The target is an Hpt domain-containing protein from Gammaproteobacteria, a family known for relaying phosphoryl groups in bacterial signalling. The site lay mainly along two of its helices, where small and hydrophobic side chains sit among charged ones. All structures and outcomes here came from prediction rather than measurement, and real binding may differ.

Target: MTELSPRAQVLQAQLLRRYLDSIPEKLTQLADAWAVVQASAWSADSLARLKTPVHRLAGSAGSYGLEEVGLAARTLDASLKVSGPTPEQQDEIEQQLETLLCALAVAQKKT

Starting binder, 63 residues with two helices: MSEEERREERRERREEAAERAFKLVGRILRRLRKEGDGDIDEEVVELLMSFANRVARYARNSA

In silico complex, binder last:
């Protein structure tokens, strides 16, 4: 890894802060999608809706050094490939969402 | 199943979703309090409660 210049380090910190400041909005997106998953009895459309913000987190968090967010998001993203989840798969998805929310809340505190 | 029964089932699922969201957040807060020796940042509590409140709002607005 190439050492960043002082100016590049400042820009990197500003981008991280901006990402962290967006965490409340990310939780809003997750809450809206999660509400629909449960209200629709886990319909395929609702799972696809939830997968979108989760997939974005899985792809972006590592770039900001948020490894726990990234791991939780990748784990949940993989589970959301399943259509018609069984009750056991539903419990696993809820647990994985719980882990992701916890990781996001802890990361947001660092702002 | 009648149309009225289907409407009631959807309403019940929305109410259950709200309850599950508060239970989920409660588990997170309980874990974080244990890890912090009973202390937890109010901003973290507010953020997590906003998730549950948002889910609950969906249930009320979709009734």
């Amino acid at each position: 890894m190439t050492e960043l210049s002082p100016r590049a380090q400042v820009l990197q910190a500003q981008l991280l802060r901006r990402y962290l400041d967006s965490i409340p909005e990310k939780l809003t997106q997750l809450a809206d999608a999660w509400a629909v998953v449960q209200a629709s009895a886990w319909s395929a459309d609702s799972l696809a809706r939830l997968k979108t913000p989760v997939h974005r987190l899985a792809g972006s968090a590592g770039s900001y050094g948020l490894e726990e967010v990234g791991l939780a998001a990748r784990t949940l993203d993989a589970s959301l490939k399943v259509s018609g989840p069984t009750p056991e798969q539903q419990d696993e998805i809820e647990q994985q969402l719980e882990t992701l929310l916890c990781a996001l809340a802890v990361a947001q505190k660092k702002t | 199943m009648s149309e009225e029964e289907r409407r009631e089932e959807r309403r019940e699922r929305r109410e259950e979703a709200a309850e599950r969201a508060f239970k989920l957040v409660g588990r997170i807060l309980r874990r974080l309090r244990k890890e912090g020796d009973g202390d937890i940042d109010e901003e973290v509590v507010e953020l997590l409660m906003s998730f549950a409140n948002r889910v609950a709002r969906y249930a009320r607005n979709s009734a």

Round 1 made p.Arg7Glu and p.Ile28Val in the binder's first helix. Arg7 had no stable contact, while Ile28 lay against target Glu98, Leu101 and Cys102. The modelled interaction roughly matched that of the starting design, which remained the incumbent. Glu7 stayed clear of the target and Val28 kept the same partners, so a slightly smaller hydrophobic residue seemed to suffice.

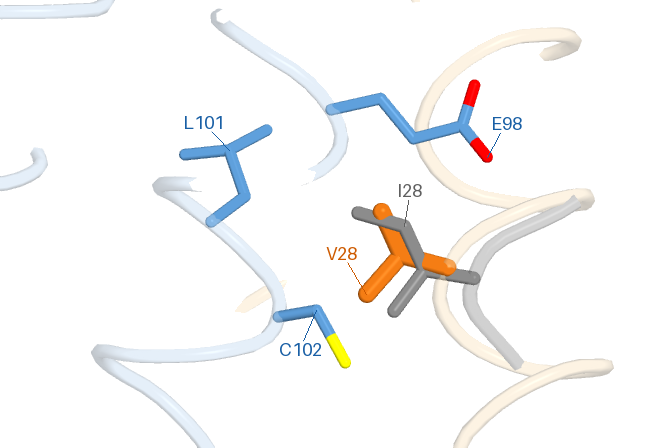
Binder p.Ile28Val beside target Glu98, Leu101 and Cys102, with the old side chain gray, the new one orange and target residues blue. Each close-up shows one of several predicted models, with close polar atoms joined by dashes; the text goes by what most predictions agree on, which may be fewer bonds.

Round 2 combined p.Arg27Leu with p.Asp41Gln. Arg27 had formed salt bridges with target Glu94 and Glu98, and Asp41, in the loop, had touched target Lys109. Per the model, the pair probably lowered affinity sharply. Gln41 still met Lys109, but the new leucine only grazed Glu98, making lost charge pairing the likelier cause.

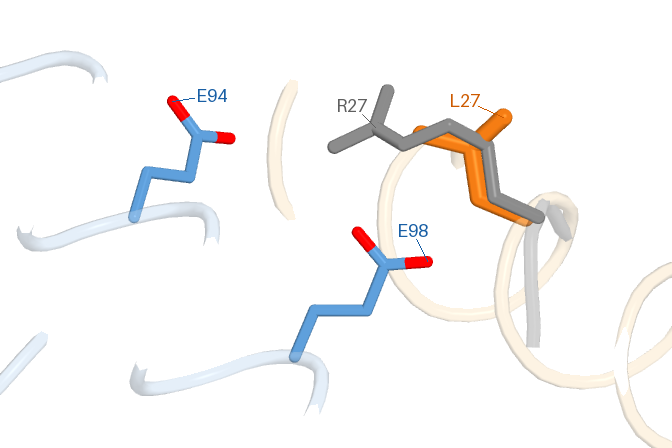
Binder p.Arg27Leu with target Glu94 and Glu98.

Round 3 brought p.Leu24Val and p.Leu47Glu. Leu24 had rested on target Glu94 and Glu98, and Leu47, in the second helix, on target Pro24, Leu27, Ala105 and Gln108. Predicted binding strength was far below the incumbent's. No reliable docking emerged; burying a carboxylate in a largely nonpolar patch could be costly, though either mutation may have contributed.

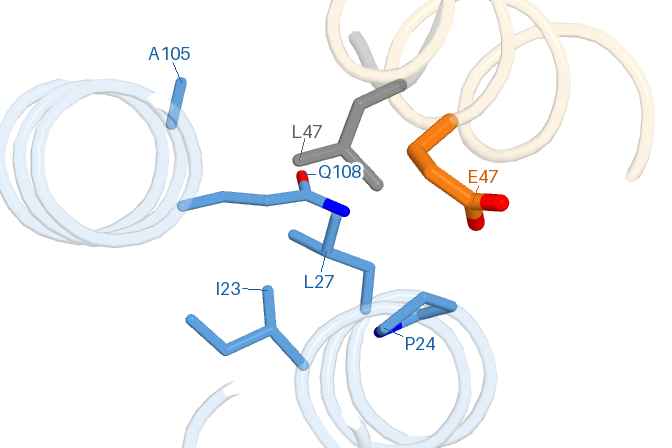
Binder p.Leu47Glu with target Pro24, Leu27, Ala105 and Gln108.

Round 4 tried p.Ala17Leu and p.Leu24Trp, where Ala17 had touched target Gln38 and Leu24 the two glutamates. Judged against the incumbent, they conferred greatly diminished predicted binding. The binder could not be placed with confidence, perhaps because the indole crowded the interface.

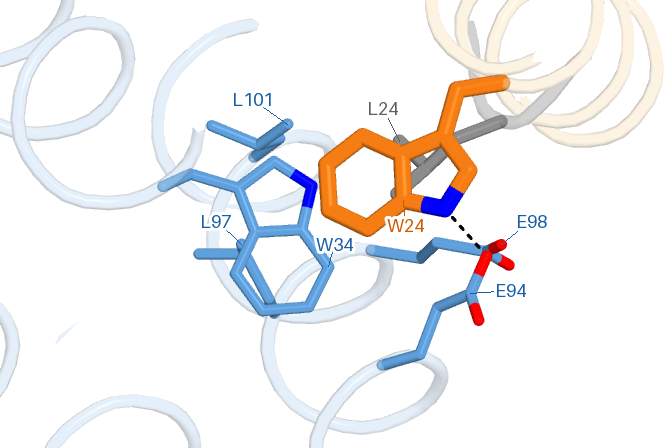
Binder p.Leu24Trp near target Trp34, Glu94, Leu97, Glu98 and Leu101.

Round 5 paired p.Asp37Gly, at a loop position without lasting target contact, with p.Val44Thr, whose valine had leaned on target Lys109. Together they shifted computed binding favorably, and the variant became the incumbent. Gly37 made no stable contact, and Thr44 only brushed target Ala105, Gln108 and Lys109. The contacts did not explain the gain, though glycine may have eased the turn.

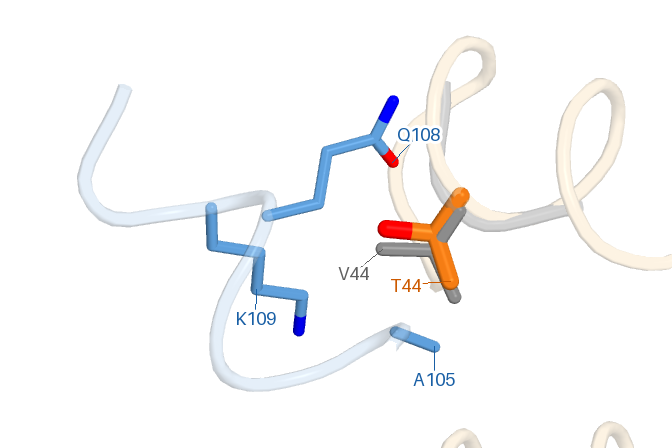
Binder p.Val44Thr with target Ala105, Gln108 and Lys109.

Round 6 introduced p.Arg13Leu and p.Val55Asn. Arg13 had hydrogen-bonded to the backbone of target Ala39 and touched Ala41, while Val55 had covered target Ala31 and Ala35. Here predicted binding fell. Leu13 lost contact, and Asn55 hydrogen-bonded to the backbone of Ala31 and Ala35, which apparently did not repay the lost arginine and nonpolar packing.

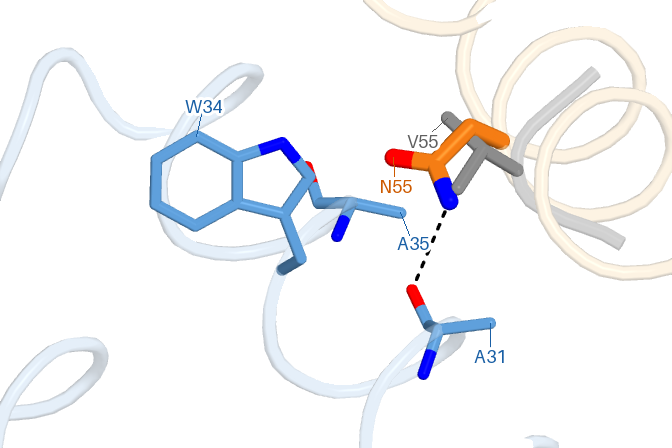
Binder p.Val55Asn with target Ala31, Trp34 and Ala35.

Round 7 replaced the same two residues through p.Arg13Met and p.Val55Trp. The modelled interaction was much weaker than the incumbent's. Met13 had no stable contact, while Trp55 hydrogen-bonded to the backbone of target Ala31 and reached Trp34. The binder shifted, losing contacts at its Ala17 and Leu47, which suggested that the ring pried the helices off their seat.

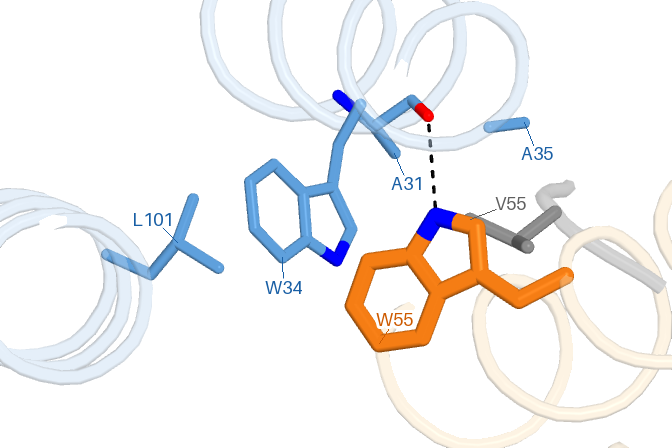
Binder p.Val55Trp with target Ala31, Trp34, Ala35 and Leu101.

Round 8 made p.Glu43Asn and p.Tyr58Trp. Glu43 had skimmed target Gln108, and Tyr58 had lain over target Ala35 and Val36. Per the model, affinity probably changed little, and the incumbent stayed. Asn43 remained marginal and Trp58 added target Ala39, so this edge seemed to have room for bulk without rewarding it.

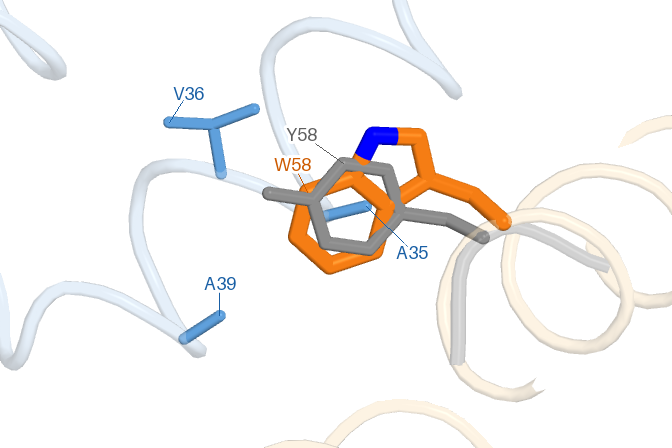
Binder p.Tyr58Trp with target Ala35, Val36 and Ala39.

Round 9 combined p.Leu24Val with p.Asp41Phe. Leu24 had sat on target Glu94 and Glu98, and Asp41 by then formed a salt bridge with target Lys109. Predicted binding strength was far lower than the incumbent's. Val24 kept both partners, but neighbouring Arg27 no longer lay against Glu98, and Phe41 met Lys109 without a charge. Looser packing or the lost ion pair could have been responsible.

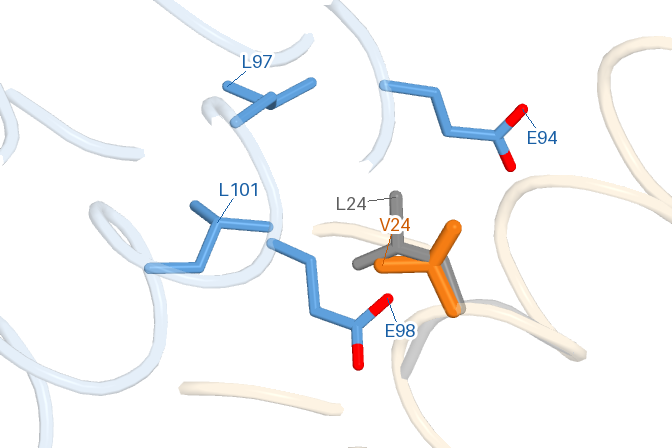
Binder p.Leu24Val with target Glu94, Leu97, Glu98 and Leu101.

Round 10 brought p.Leu32Pro and p.Phe51Ile. Leu32 had touched target Cys102, and Phe51 had nestled among target Leu30, Ala31, Trp34 and Leu101. Against the incumbent, they conferred severely diminished predicted binding. No dependable arrangement was found: proline could have disrupted the first helix, and isoleucine may have underfilled the aromatic ring's place.

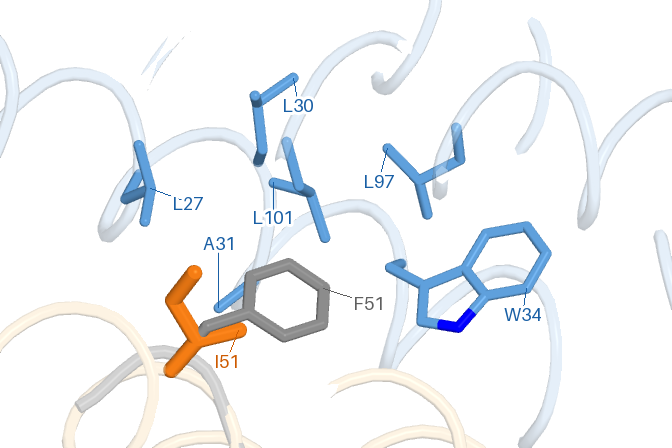
Binder p.Phe51Ile, overlaid on the earlier design's pose, with target Leu30, Ala31, Trp34 and Leu101.

Round 11 tried p.Arg13Gln and p.Arg54Thr. Arg13 had held the backbone of target Ala39, while Arg54 had stretched across target Thr28 and Ala31 to a salt bridge with Asp32. The mutations shifted computed binding unfavorably. Gln13 scarcely reached Ala39 and Thr54 kept only Ala31, suggesting that arginine's reach and charge mattered at one or both positions.

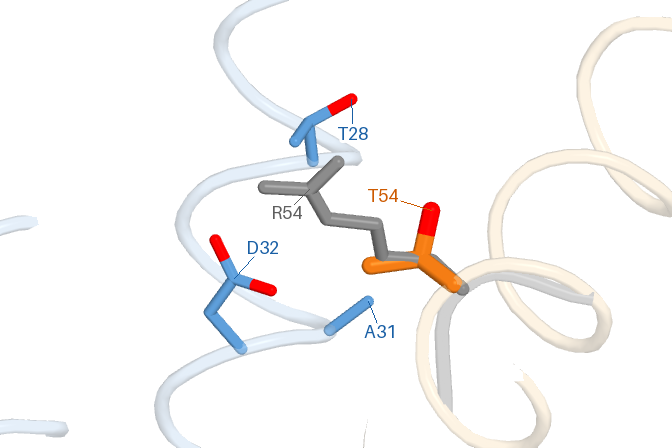
Binder p.Arg54Thr with target Thr28, Ala31 and Asp32.

Round 12 paired p.Ala17Ile with p.Ala63Leu. Ala17 had touched target Gln38, and the C-terminal Ala63 had no settled partner. Here predicted binding rose, and both mutations entered the incumbent. Ile17 covered target Gln38 and Ala39, Leu63 also reached Ala39, and binder Arg31 gained a salt bridge with target Glu98. Extra nonpolar cover around Ala39 plausibly helped.

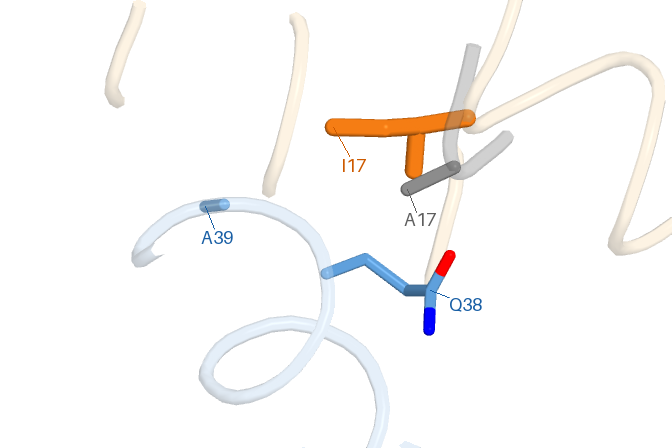
Binder p.Ala17Ile with target Gln38 and Ala39.

Round 13 introduced p.Ile17Pro and p.Phe51Leu, replacing the cover on target Gln38 and Ala39 and the ring beside target Trp34. The modelled interaction was far weaker than the incumbent's. The complex had no trustworthy pose. As in round 10, a helical proline accompanied loss of the ring, so their likely costs could not be separated.

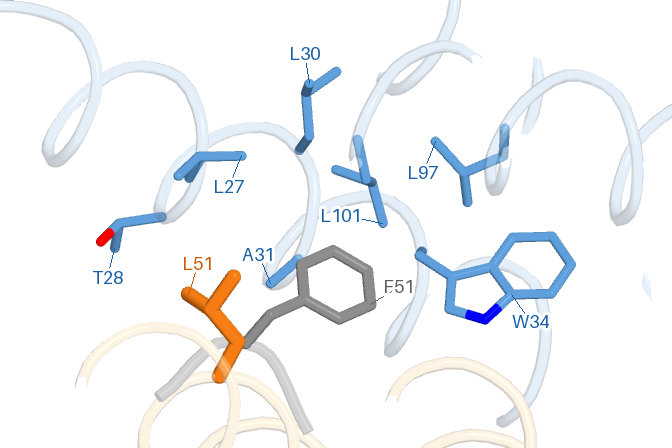
Binder p.Phe51Leu with target Leu30, Ala31, Trp34 and Leu101.

Round 14 made p.Tyr58Val and p.Leu63Ala. Tyr58 had spanned target Ala35, Val36 and Ala39, and Leu63 had touched Ala39. Per the model, affinity probably stayed about the same, and the incumbent was kept. Val58 met target Asp32 and Ala35, while Ala63 lost contact. That hinted, without isolating it, that Ile17 had supplied more of the earlier gain.

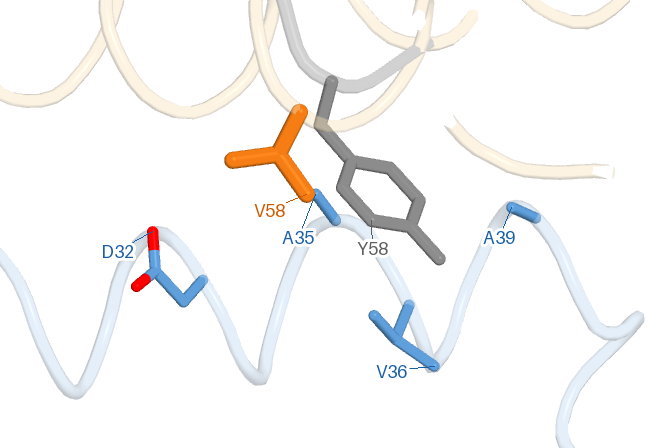
Binder p.Tyr58Val with target Asp32, Ala35, Val36 and Ala39.

Round 15 combined p.Ile17Lys with p.Val55Trp, where Ile17 had covered target Gln38 and Ala39, and Val55 target Ala31 and Ala35. Predicted binding strength was much lower than the incumbent's. Lys17 hardly touched Gln38, Trp55 again reached target Trp34, and binder Arg13 lost its hydrogen bond. Lost cover and crowding probably both hurt.

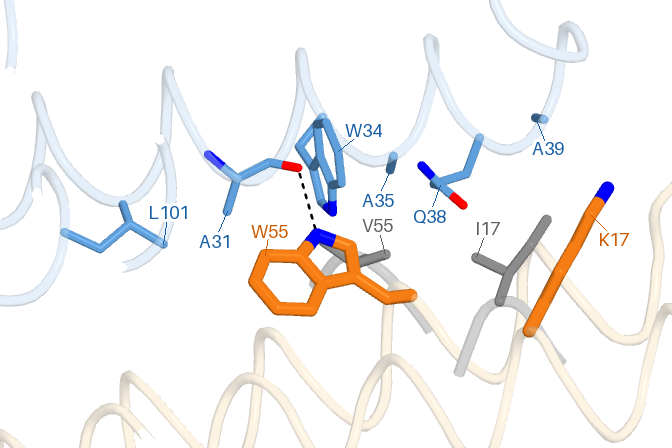
Binder p.Val55Trp and p.Ile17Lys with target Ala31, Trp34, Ala35, Gln38 and Ala39.

Round 16 took p.Ile17Lys with p.Leu47Tyr, whose leucine had sat among target Pro24, Leu27, Ala105 and Gln108. Relative to the incumbent, they conferred greatly diminished predicted binding. Tyr47 left target Pro24 for Ile23 and Leu104, Lys17 made only glancing contact, and binder Arg13 again lost its hydrogen bond. The repeat suggested that lysine unsettled that end, though tyrosine may also have fitted poorly.

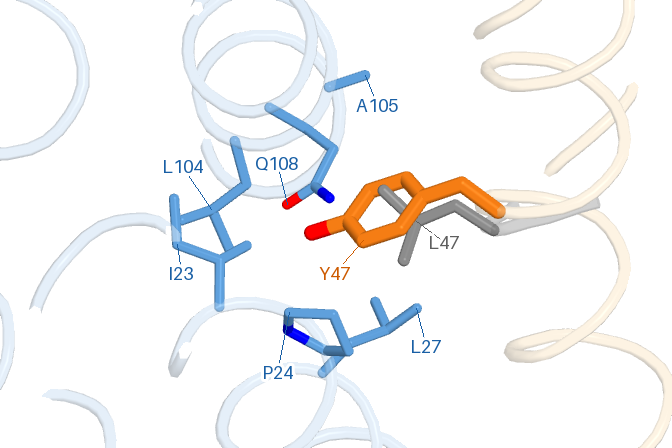
Binder p.Leu47Tyr with target Ile23, Pro24, Leu27, Leu104, Ala105 and Gln108.

Round 17 brought p.Leu24Asn and p.Ile28Lys. Leu24 had lain on target Glu94 and Glu98, and Ile28 on target Glu98, Leu101 and Cys102. The pair shifted computed binding very unfavorably. No convincing complex formed, suggesting that these positions needed nonpolar packing despite the acids nearby.

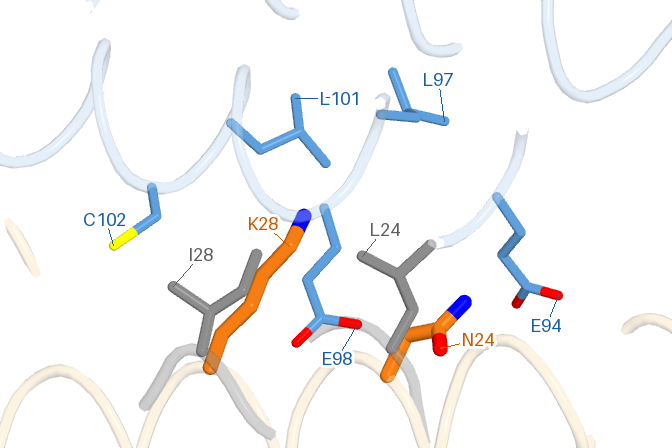
Binder p.Ile28Lys and p.Leu24Asn, overlaid on the earlier design's pose, with target Glu94, Glu98, Leu101 and Cys102.

Round 18 tried p.Arg27Tyr and p.Glu43Lys. Arg27 had bridged target Glu94 and Glu98, and Glu43 by then hydrogen-bonded to target Gln108. Here predicted binding dropped steeply. Tyr27 only grazed Glu98, Lys43 lost contact, and binder Arg31 lost its salt bridge. As in round 2, the glutamates seemed to need a positive partner.

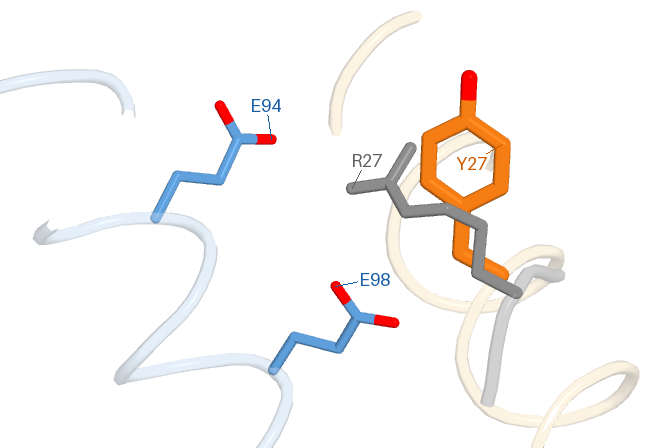
Binder p.Arg27Tyr with target Glu94 and Glu98.

Round 19 paired p.Leu47Ile with p.Arg54Val, replacing the leucine in the patch around target Pro24 and the arginine paired with target Asp32. The modelled interaction was weaker than the incumbent's. Ile47 kept only target Leu27 and Gln108, and Val54 touched target Ala31 and Asp32 without a salt bridge. Both shape and charge probably suffered.

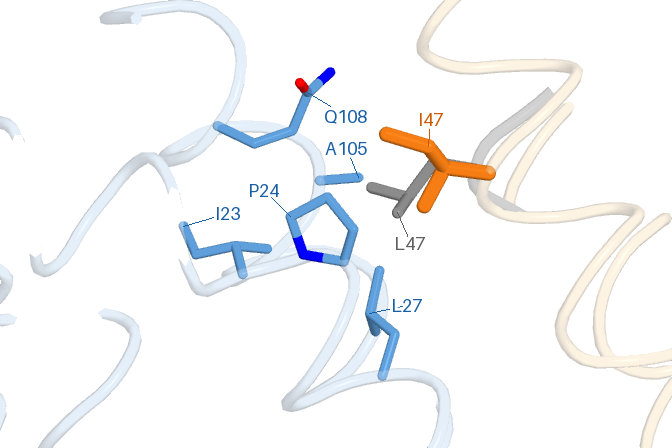
Binder p.Leu47Ile with target Ile23, Pro24, Leu27, Ala105 and Gln108.

The best design was that of round 12, carrying p.Ala17Ile, p.Asp37Gly, p.Val44Thr and p.Ala63Leu. It had a confidently modelled interface and was predicted to bind better than the start.

Final binder: MSEEERREERRERREEIAERAFKLVGRILRRLRKEGGGDIDEETVELLMSFANRVARYARNSL

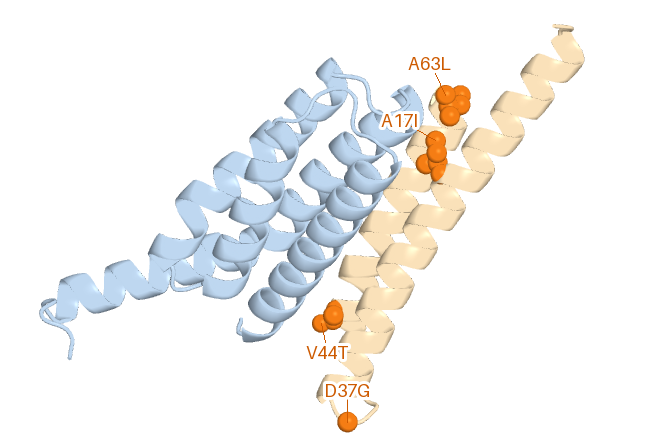
The final complex, with the target pale blue, the binder pale orange and side chains differing from the start as orange spheres.

Because mutations came in pairs, preferences at single positions remained inferences. The predictions favored a closely fitted hydrophobic centre on the binder: Phe51 against target Trp34 and Leu101, Leu47 by target Pro24 and Ala105, compact Val55 over target Ala31 and Ala35, and Leu24 with isoleucine or valine at 28 along the helix bearing target Glu98. Ile17 usefully extended that cover to target Gln38 and Ala39.

Around this centre they favored arginines, with binder Arg27 pairing with target Glu94 and Glu98, Arg54 with target Asp32, and Arg13 reaching the backbone of target Ala39. Binder positions 7, 58 and 63 looked tolerant, and Gly37 with Thr44 was worth keeping. The predictions argued against removing those arginines, putting proline in a helix, placing charge at binder positions 17, 28 or 47, and forcing large rings into 24, 47 or 55.